The starting design was a 63-residue minibinder of three helices, modelled against a Tail specific protease N-terminal domain-containing protein, possibly just one domain of it.

Target sequence: MNRTKLIHLFSVTLFFTVSFSSVYAQETKESGNDLLLKETIYKENKIKVLNFSLKEFDALFFEYFDKKSNPGLILTKEEYYKYTIKIAAFSDRLAALYPAEKEIAAANKKKWFAETYEDYLVYKASQKK

Starting binder: SARQALVRLAKILRRKGPSITDAQIQEIADLMMEDLEERGIDPSNAASFFRYMMDVYDEVMSQ

The binder's first and third helices lay against a target helix bearing Phe57, Phe61, Phe62 and Phe65, and the beginning of the third hydrogen-bonded to target Glu101 and Asn108. All structures and binding outcomes described here were predicted by computation, and none was measured. Every mutation was made in the binder, and each mutant was compared with its parent sequence, the best design up to that point.

## Mutant 1: Ile12 and Tyr57

This mutant carried arginine in place of Ile12 and phenylalanine in place of Tyr57. The isoleucine had touched target Phe62, Phe65 and Asp66; the tyrosine had met target Phe65, Lys68 and Ser69 and hydrogen-bonded to Tyr123. It scored far below the parent sequence. No reliable pose emerged, so a buried charge and a lost hydrogen bond were only possible explanations.

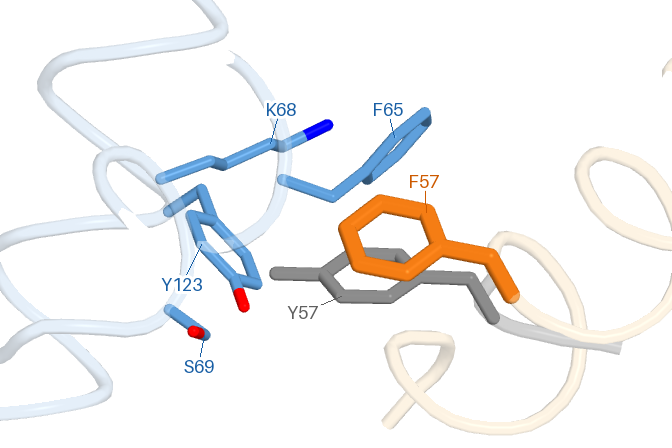
Phenylalanine (orange) in place of Tyr57 (gray), overlaid on the parent's pose beside target Phe65, Lys68, Ser69 and Tyr123 (blue). Dashes in these pictures mark polar contacts in a single prediction; the description keeps to bonds found in a majority of the models.

## Mutant 2: Phe50

Tyrosine was put in place of Phe50, which had rested on target Phe57 and Phe61. The predicted effect was positive, and this became the parent sequence. The ring kept both contacts and added a hydrogen bond to target Asp58. A hydroxyl probably suited this spot, where an aromatic patch bordered an acidic side chain.

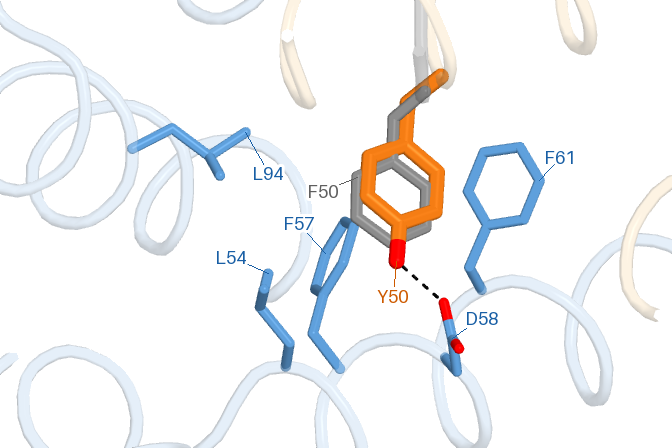
Tyrosine in place of Phe50, with target Phe57, Asp58 and Phe61.

## Mutant 3: Ile12 and Arg15

Methionine stood in place of both Ile12 and Arg15. The isoleucine had contacted target Phe65 and Asp66, while the arginine had a salt bridge to Asp66 and hydrogen bonds to its backbone and to Ser69. By the model, the mutant was much less likely to bind. In a shifted pose, Met12 still packed, but Met15 touched only target Ser69. Losing the polar network was the likelier cause, though neither mutation was isolated.

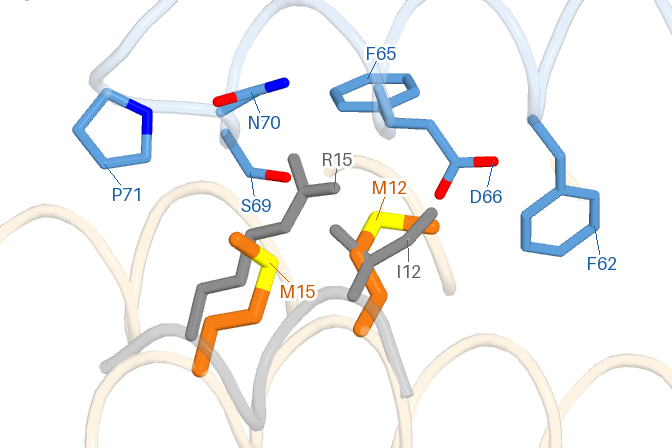
Methionines in place of Ile12 and Arg15, near target Phe65, Asp66 and Ser69.

## Mutant 4: Arg8 and Ala46

Next came lysine in place of Arg8, which had touched target Phe62, and proline in place of Ala46, which had met target Tyr98 and Glu101. The pair was superior by the score and was carried forward. The pose moved, Lys8 formed a salt bridge with target Asp58, and Pro46 exchanged a backbone hydrogen bond for added packing on target Leu54 and Leu94. Proline often fits the start of a helix, but either mutation could have helped.

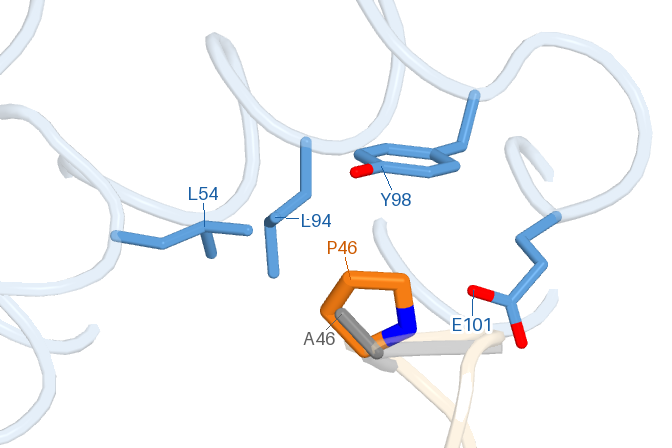
Proline in place of Ala46, with target Leu54, Leu94, Tyr98 and Glu101.

## Mutant 5: Glu59

Tyrosine was tried in place of Glu59, a neighbour of target Phe16. The score hardly moved. Tyr59 reached target Phe15 and hydrogen-bonded to the backbone of Ser11, contacts that apparently added little.

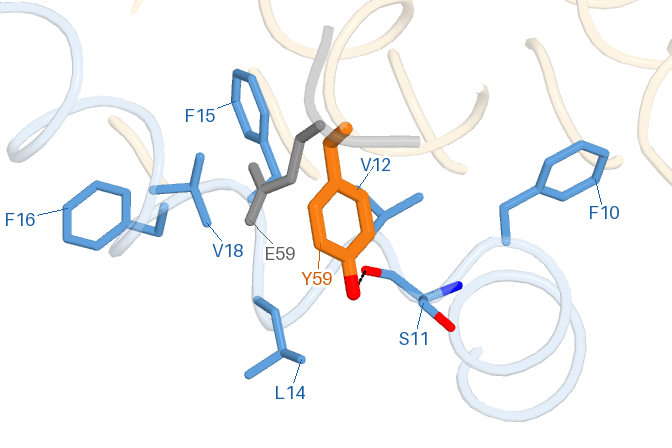
Tyrosine in place of Glu59, near target Ser11, Phe15 and Phe16.

## Mutant 6: Tyr50 and Val56

Glutamate in place of Tyr50 accompanied alanine in place of Val56. The tyrosine had engaged target Phe57, Asp58 and Phe61, and the valine target Phe16. The predicted effect was strongly negative. The binder could not be placed confidently; plausibly, a carboxylate was ill suited to aromatic rings and a neighbouring acid.

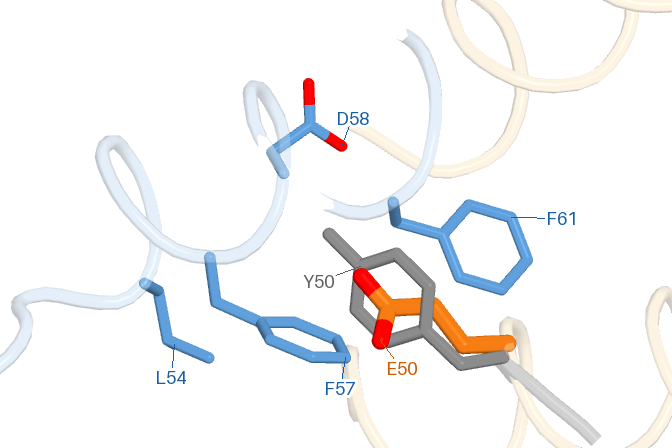
Glutamate in place of Tyr50, overlaid on the parent's pose beside target Phe57, Asp58 and Phe61.

## Mutant 7: Asp35 and Tyr57

This mutant had tyrosine in place of Asp35, which had grazed target Phe16, and isoleucine in place of Tyr57, which had hydrogen-bonded to target Ser69 and Tyr123. It was far inferior by the score. The binder shifted, with Tyr35 brushing target Phe15 and Ile57 lying on target Phe61 and Phe65. The missing hydrogen bonds suggested that hydrophobic contact alone was insufficient at position 57.

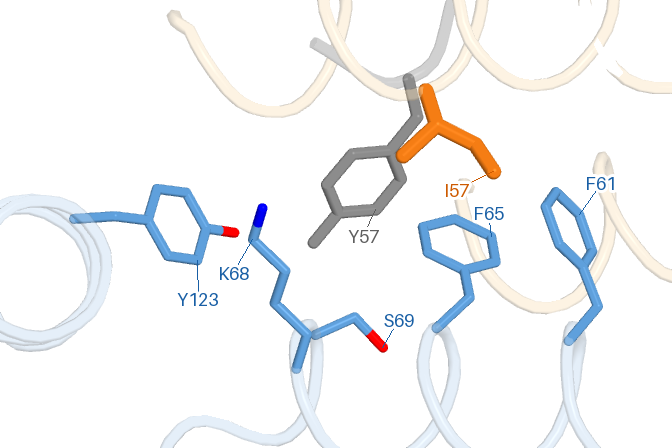
Isoleucine in place of Tyr57, with target Phe61, Phe65, Ser69 and Tyr123.

## Mutant 8: Tyr57 and Glu59

Aspartate was put in place of Tyr57, which had spanned target Phe65 and Tyr123, and isoleucine in place of Glu59, beside target Phe16. The mutant scored below the parent sequence. Asp57 paired with target Lys68, which perhaps only partly repaid the tyrosine's lost hydrogen bonds, while Ile59 scarcely reached the target.

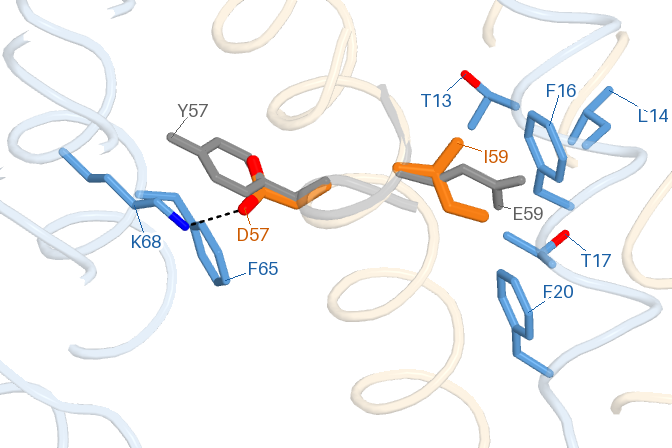
Aspartate in place of Tyr57 and isoleucine in place of Glu59, with target Phe16, Phe65 and Lys68.

## Mutant 9: Asp55

Glutamine stood in place of Asp55, which had lain against target Phe20. The predicted effect was neutral. The pose shifted and Gln55 found no lasting partner, so the old contact seemed dispensable.

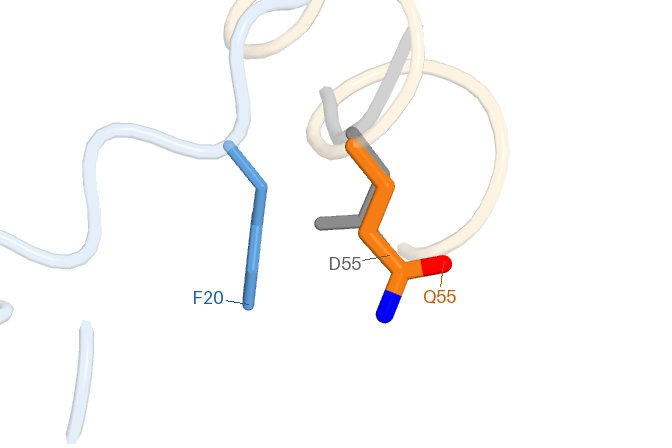
Glutamine in place of Asp55, with target Phe20.

## Mutant 10: Ala5 and Lys8

Methionine in place of Ala5 was paired with alanine in place of Lys8. Both old residues had touched target Phe62, and the lysine had bridged to target Asp58. The mutant scored about level with its parent. In an altered pose, both still met Phe62 and Met5 reached Asp58, possibly offsetting the lost salt bridge.

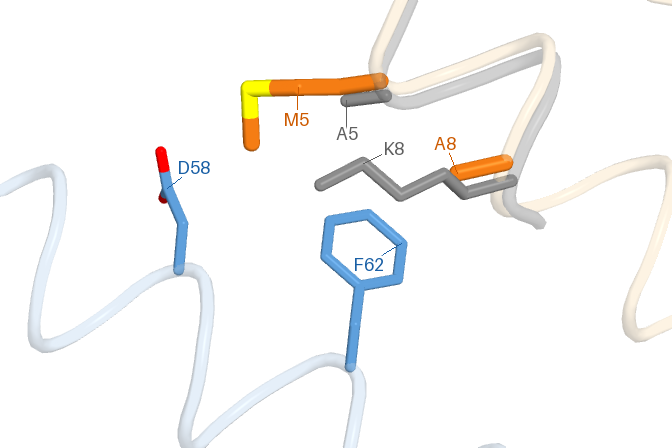
Methionine in place of Ala5 and alanine in place of Lys8, with target Asp58 and Phe62.

## Mutant 11: Gly17 and Met54

Asparagine was put in place of Gly17, a loop residue without steady target contact, and alanine in place of Met54, which had touched target Phe65, Lys111 and Trp112. By the model, this mutant was more likely to bind, and it became the parent sequence. Ala54 sat against target Phe61, Phe65 and Trp112, and binder Asp58 gained a salt bridge to target Lys68. A small side chain may have fitted better among the rings, although Asn17, still without a partner, could have acted through the loop.

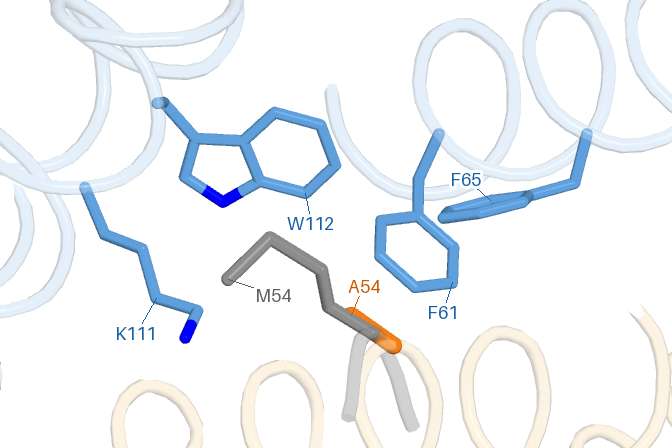
Alanine in place of Met54, with target Phe61, Phe65, Lys111 and Trp112.

## Mutant 12: Ile12 and Met53

Methionine in place of Ile12 came with phenylalanine in place of Met53. The isoleucine had touched target Phe65 and Asp66, and Met53 target Phe61 and Phe62. The predicted effect was negative. Each new residue gained a neighbour, but the pose moved and binder Lys8 lost target Asp58 and Phe62, perhaps because of crowding.

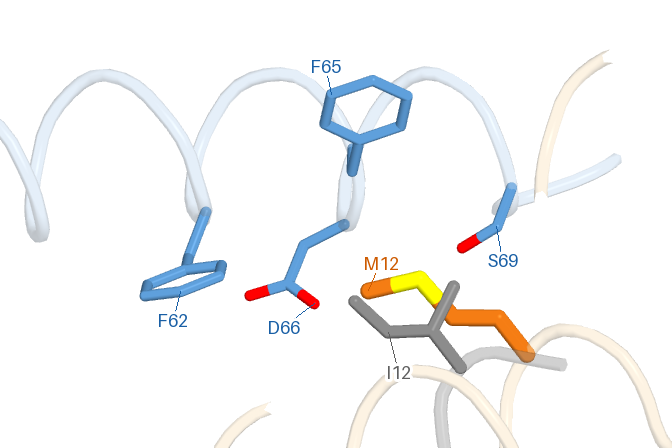
Methionine in place of Ile12, near target Phe65, Asp66 and Ser69.

## Mutant 13: Glu34

Aspartate was tried in place of Glu34, a second-helix residue with no stable target contact. The score was essentially unchanged. Asp34 only skimmed target Asn2, consistent with a position outside the main interface.

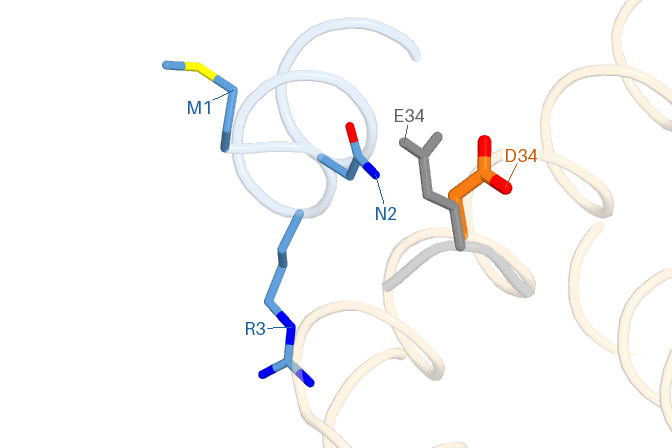
Aspartate in place of Glu34, near target Met1, Asn2 and Arg3.

## Mutant 14: Glu34 and Arg51

Glutamine stood in place of the unengaged Glu34, and serine in place of Arg51, which had touched target Asn108 and Lys111. By the model, binding was about as likely as before. Gln34 stayed free, Ser51 grazed Asn108, and binder Asp55 paired with Lys111. Relief of repulsion between positive charges may have balanced the lost packing.

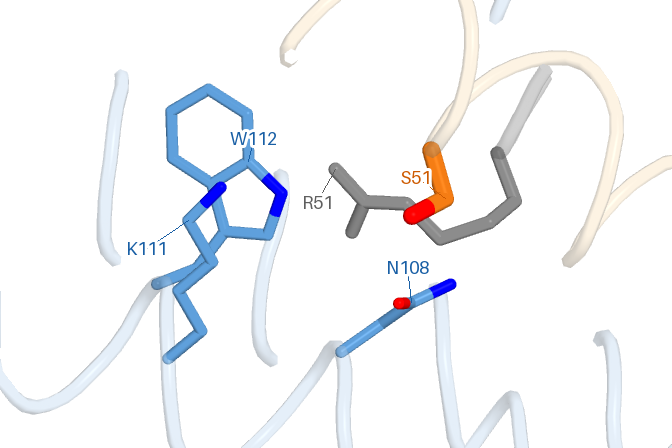
Serine in place of Arg51, with target Asn108, Lys111 and Trp112.

## Mutant 15: Asn45 and Ala47

Lysine in place of Asn45 was combined with serine in place of Ala47. Both old residues had touched target Glu101, and the alanine's backbone had hydrogen-bonded to it and to target Asn108. The predicted effect was negligible. These contacts persisted, probably in part because backbone bonds tolerate a modest change of side chain.

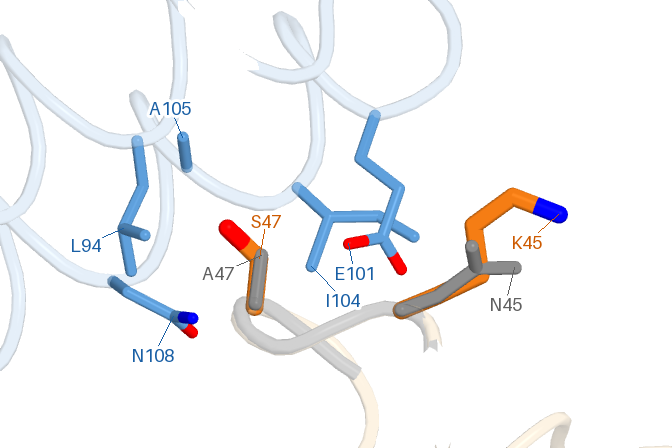
Lysine in place of Asn45 and serine in place of Ala47, with target Glu101, Ile104 and Asn108.

## Mutant 16: Leu13

Methionine was put in place of Leu13, which had no persistent target contact in the parent sequence. The two designs scored alike. Met13 reached target Phe10, another hint that the target's N-terminal segment offered little.

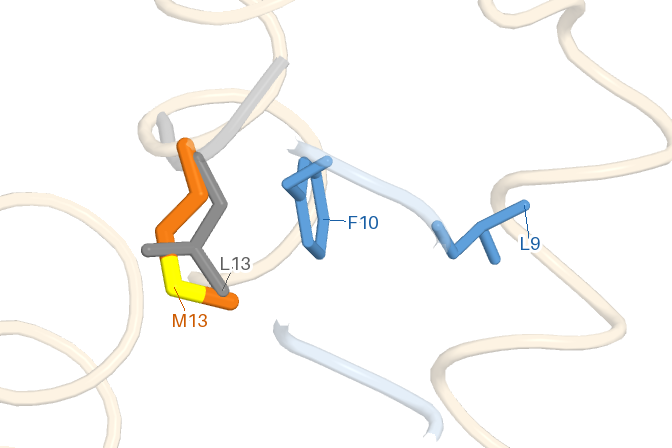
Methionine in place of Leu13, near target Leu9 and Phe10.

## Mutant 17: Met53

Phenylalanine in place of Met53, against target Phe61 and Phe62, was now tested alone. It was inferior by the score. The ring added target Phe65, but binder Lys8 again lost its salt bridge, and binder Ile12 left target Asp66. Rigid bulk here probably disturbed the seating of the first helix, which could also explain mutant 12.

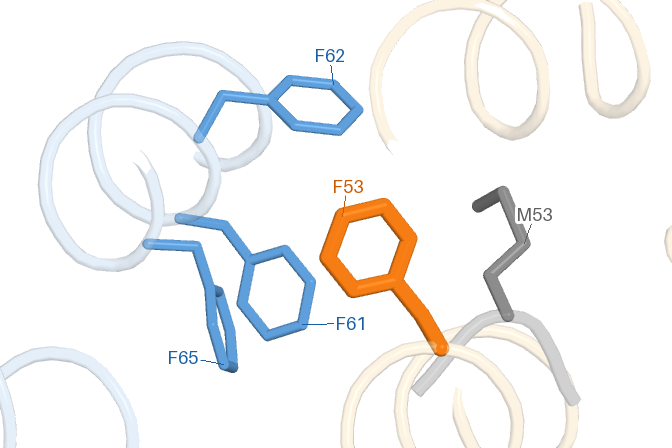
Phenylalanine in place of Met53, with target Phe61, Phe62 and Phe65.

## Mutant 18: Ile20 and Leu31

This mutant carried valine in place of Ile20 and glycine in place of Leu31, residues that had lightly touched target Leu9 and Asn2, respectively. It roughly matched the parent's score. The pose shifted and both contacts vanished, suggesting that neither had mattered much.

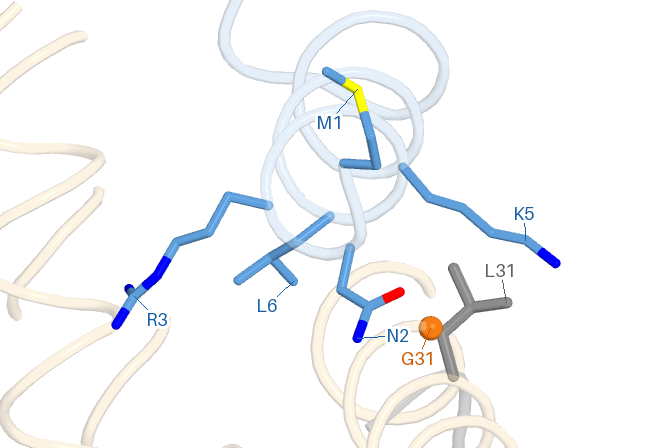
Glycine in place of Leu31, near target Asn2 and Leu6.

## Mutant 19: Gln24 and Asn45

Glutamate stood in place of Gln24, which had no regular target partner, and lysine in place of Asn45, beside target Glu101. No clear effect was predicted. Glu24 remained unengaged, and Lys45 again touched Glu101 without a salt bridge, perhaps explaining why the complementary charge brought no gain.

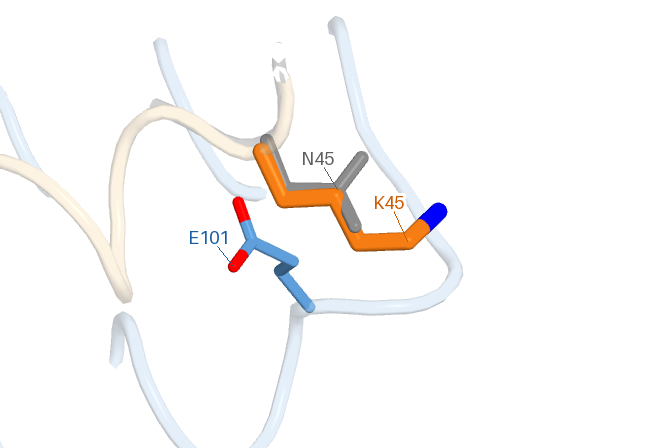
Lysine in place of Asn45, beside target Glu101.

## The best design and the target's preferences

Mutant 11 was the best overall and scored far above the start, carrying Lys8, Asn17, Pro46, Tyr50 and Ala54 in a confidently predicted complex.

Final binder: SARQALVKLAKILRRKNPSITDAQIQEIADLMMEDLEERGIDPSNPASFYRYMADVYDEVMSQ

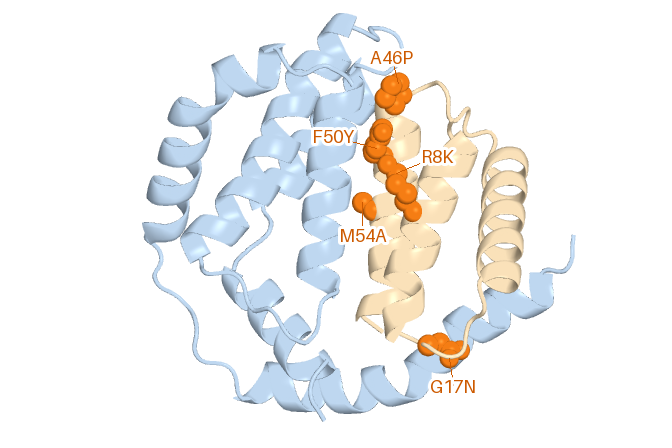
The final complex, with the target pale blue, the binder pale orange and side chains differing from the start as orange spheres.

The predictions favored a third helix fitted to the target's aromatic patch: tyrosines at binder positions 50 and 57 to combine packing with hydrogen bonds, and flexible methionine at 53. On the first helix they favored hydrophobic Ile12 and an Arg15 able to bond with target Asp66 and Ser69. Small Ala54, Pro46 on a hydrophobic patch and Lys8 beside target Asp58 also belonged to improved designs, while the backbone of binder residues 47 and 48 held target Glu101. Of these preferences, only those at 50 and 53 were isolated by single mutations.

The predictions disfavored a phenyl ring at 53, and mutants that put charge at 12 or 50 or gave up Arg15 or Tyr57. They were largely indifferent to changes in the second helix and to extra contacts with the target's N-terminal segment.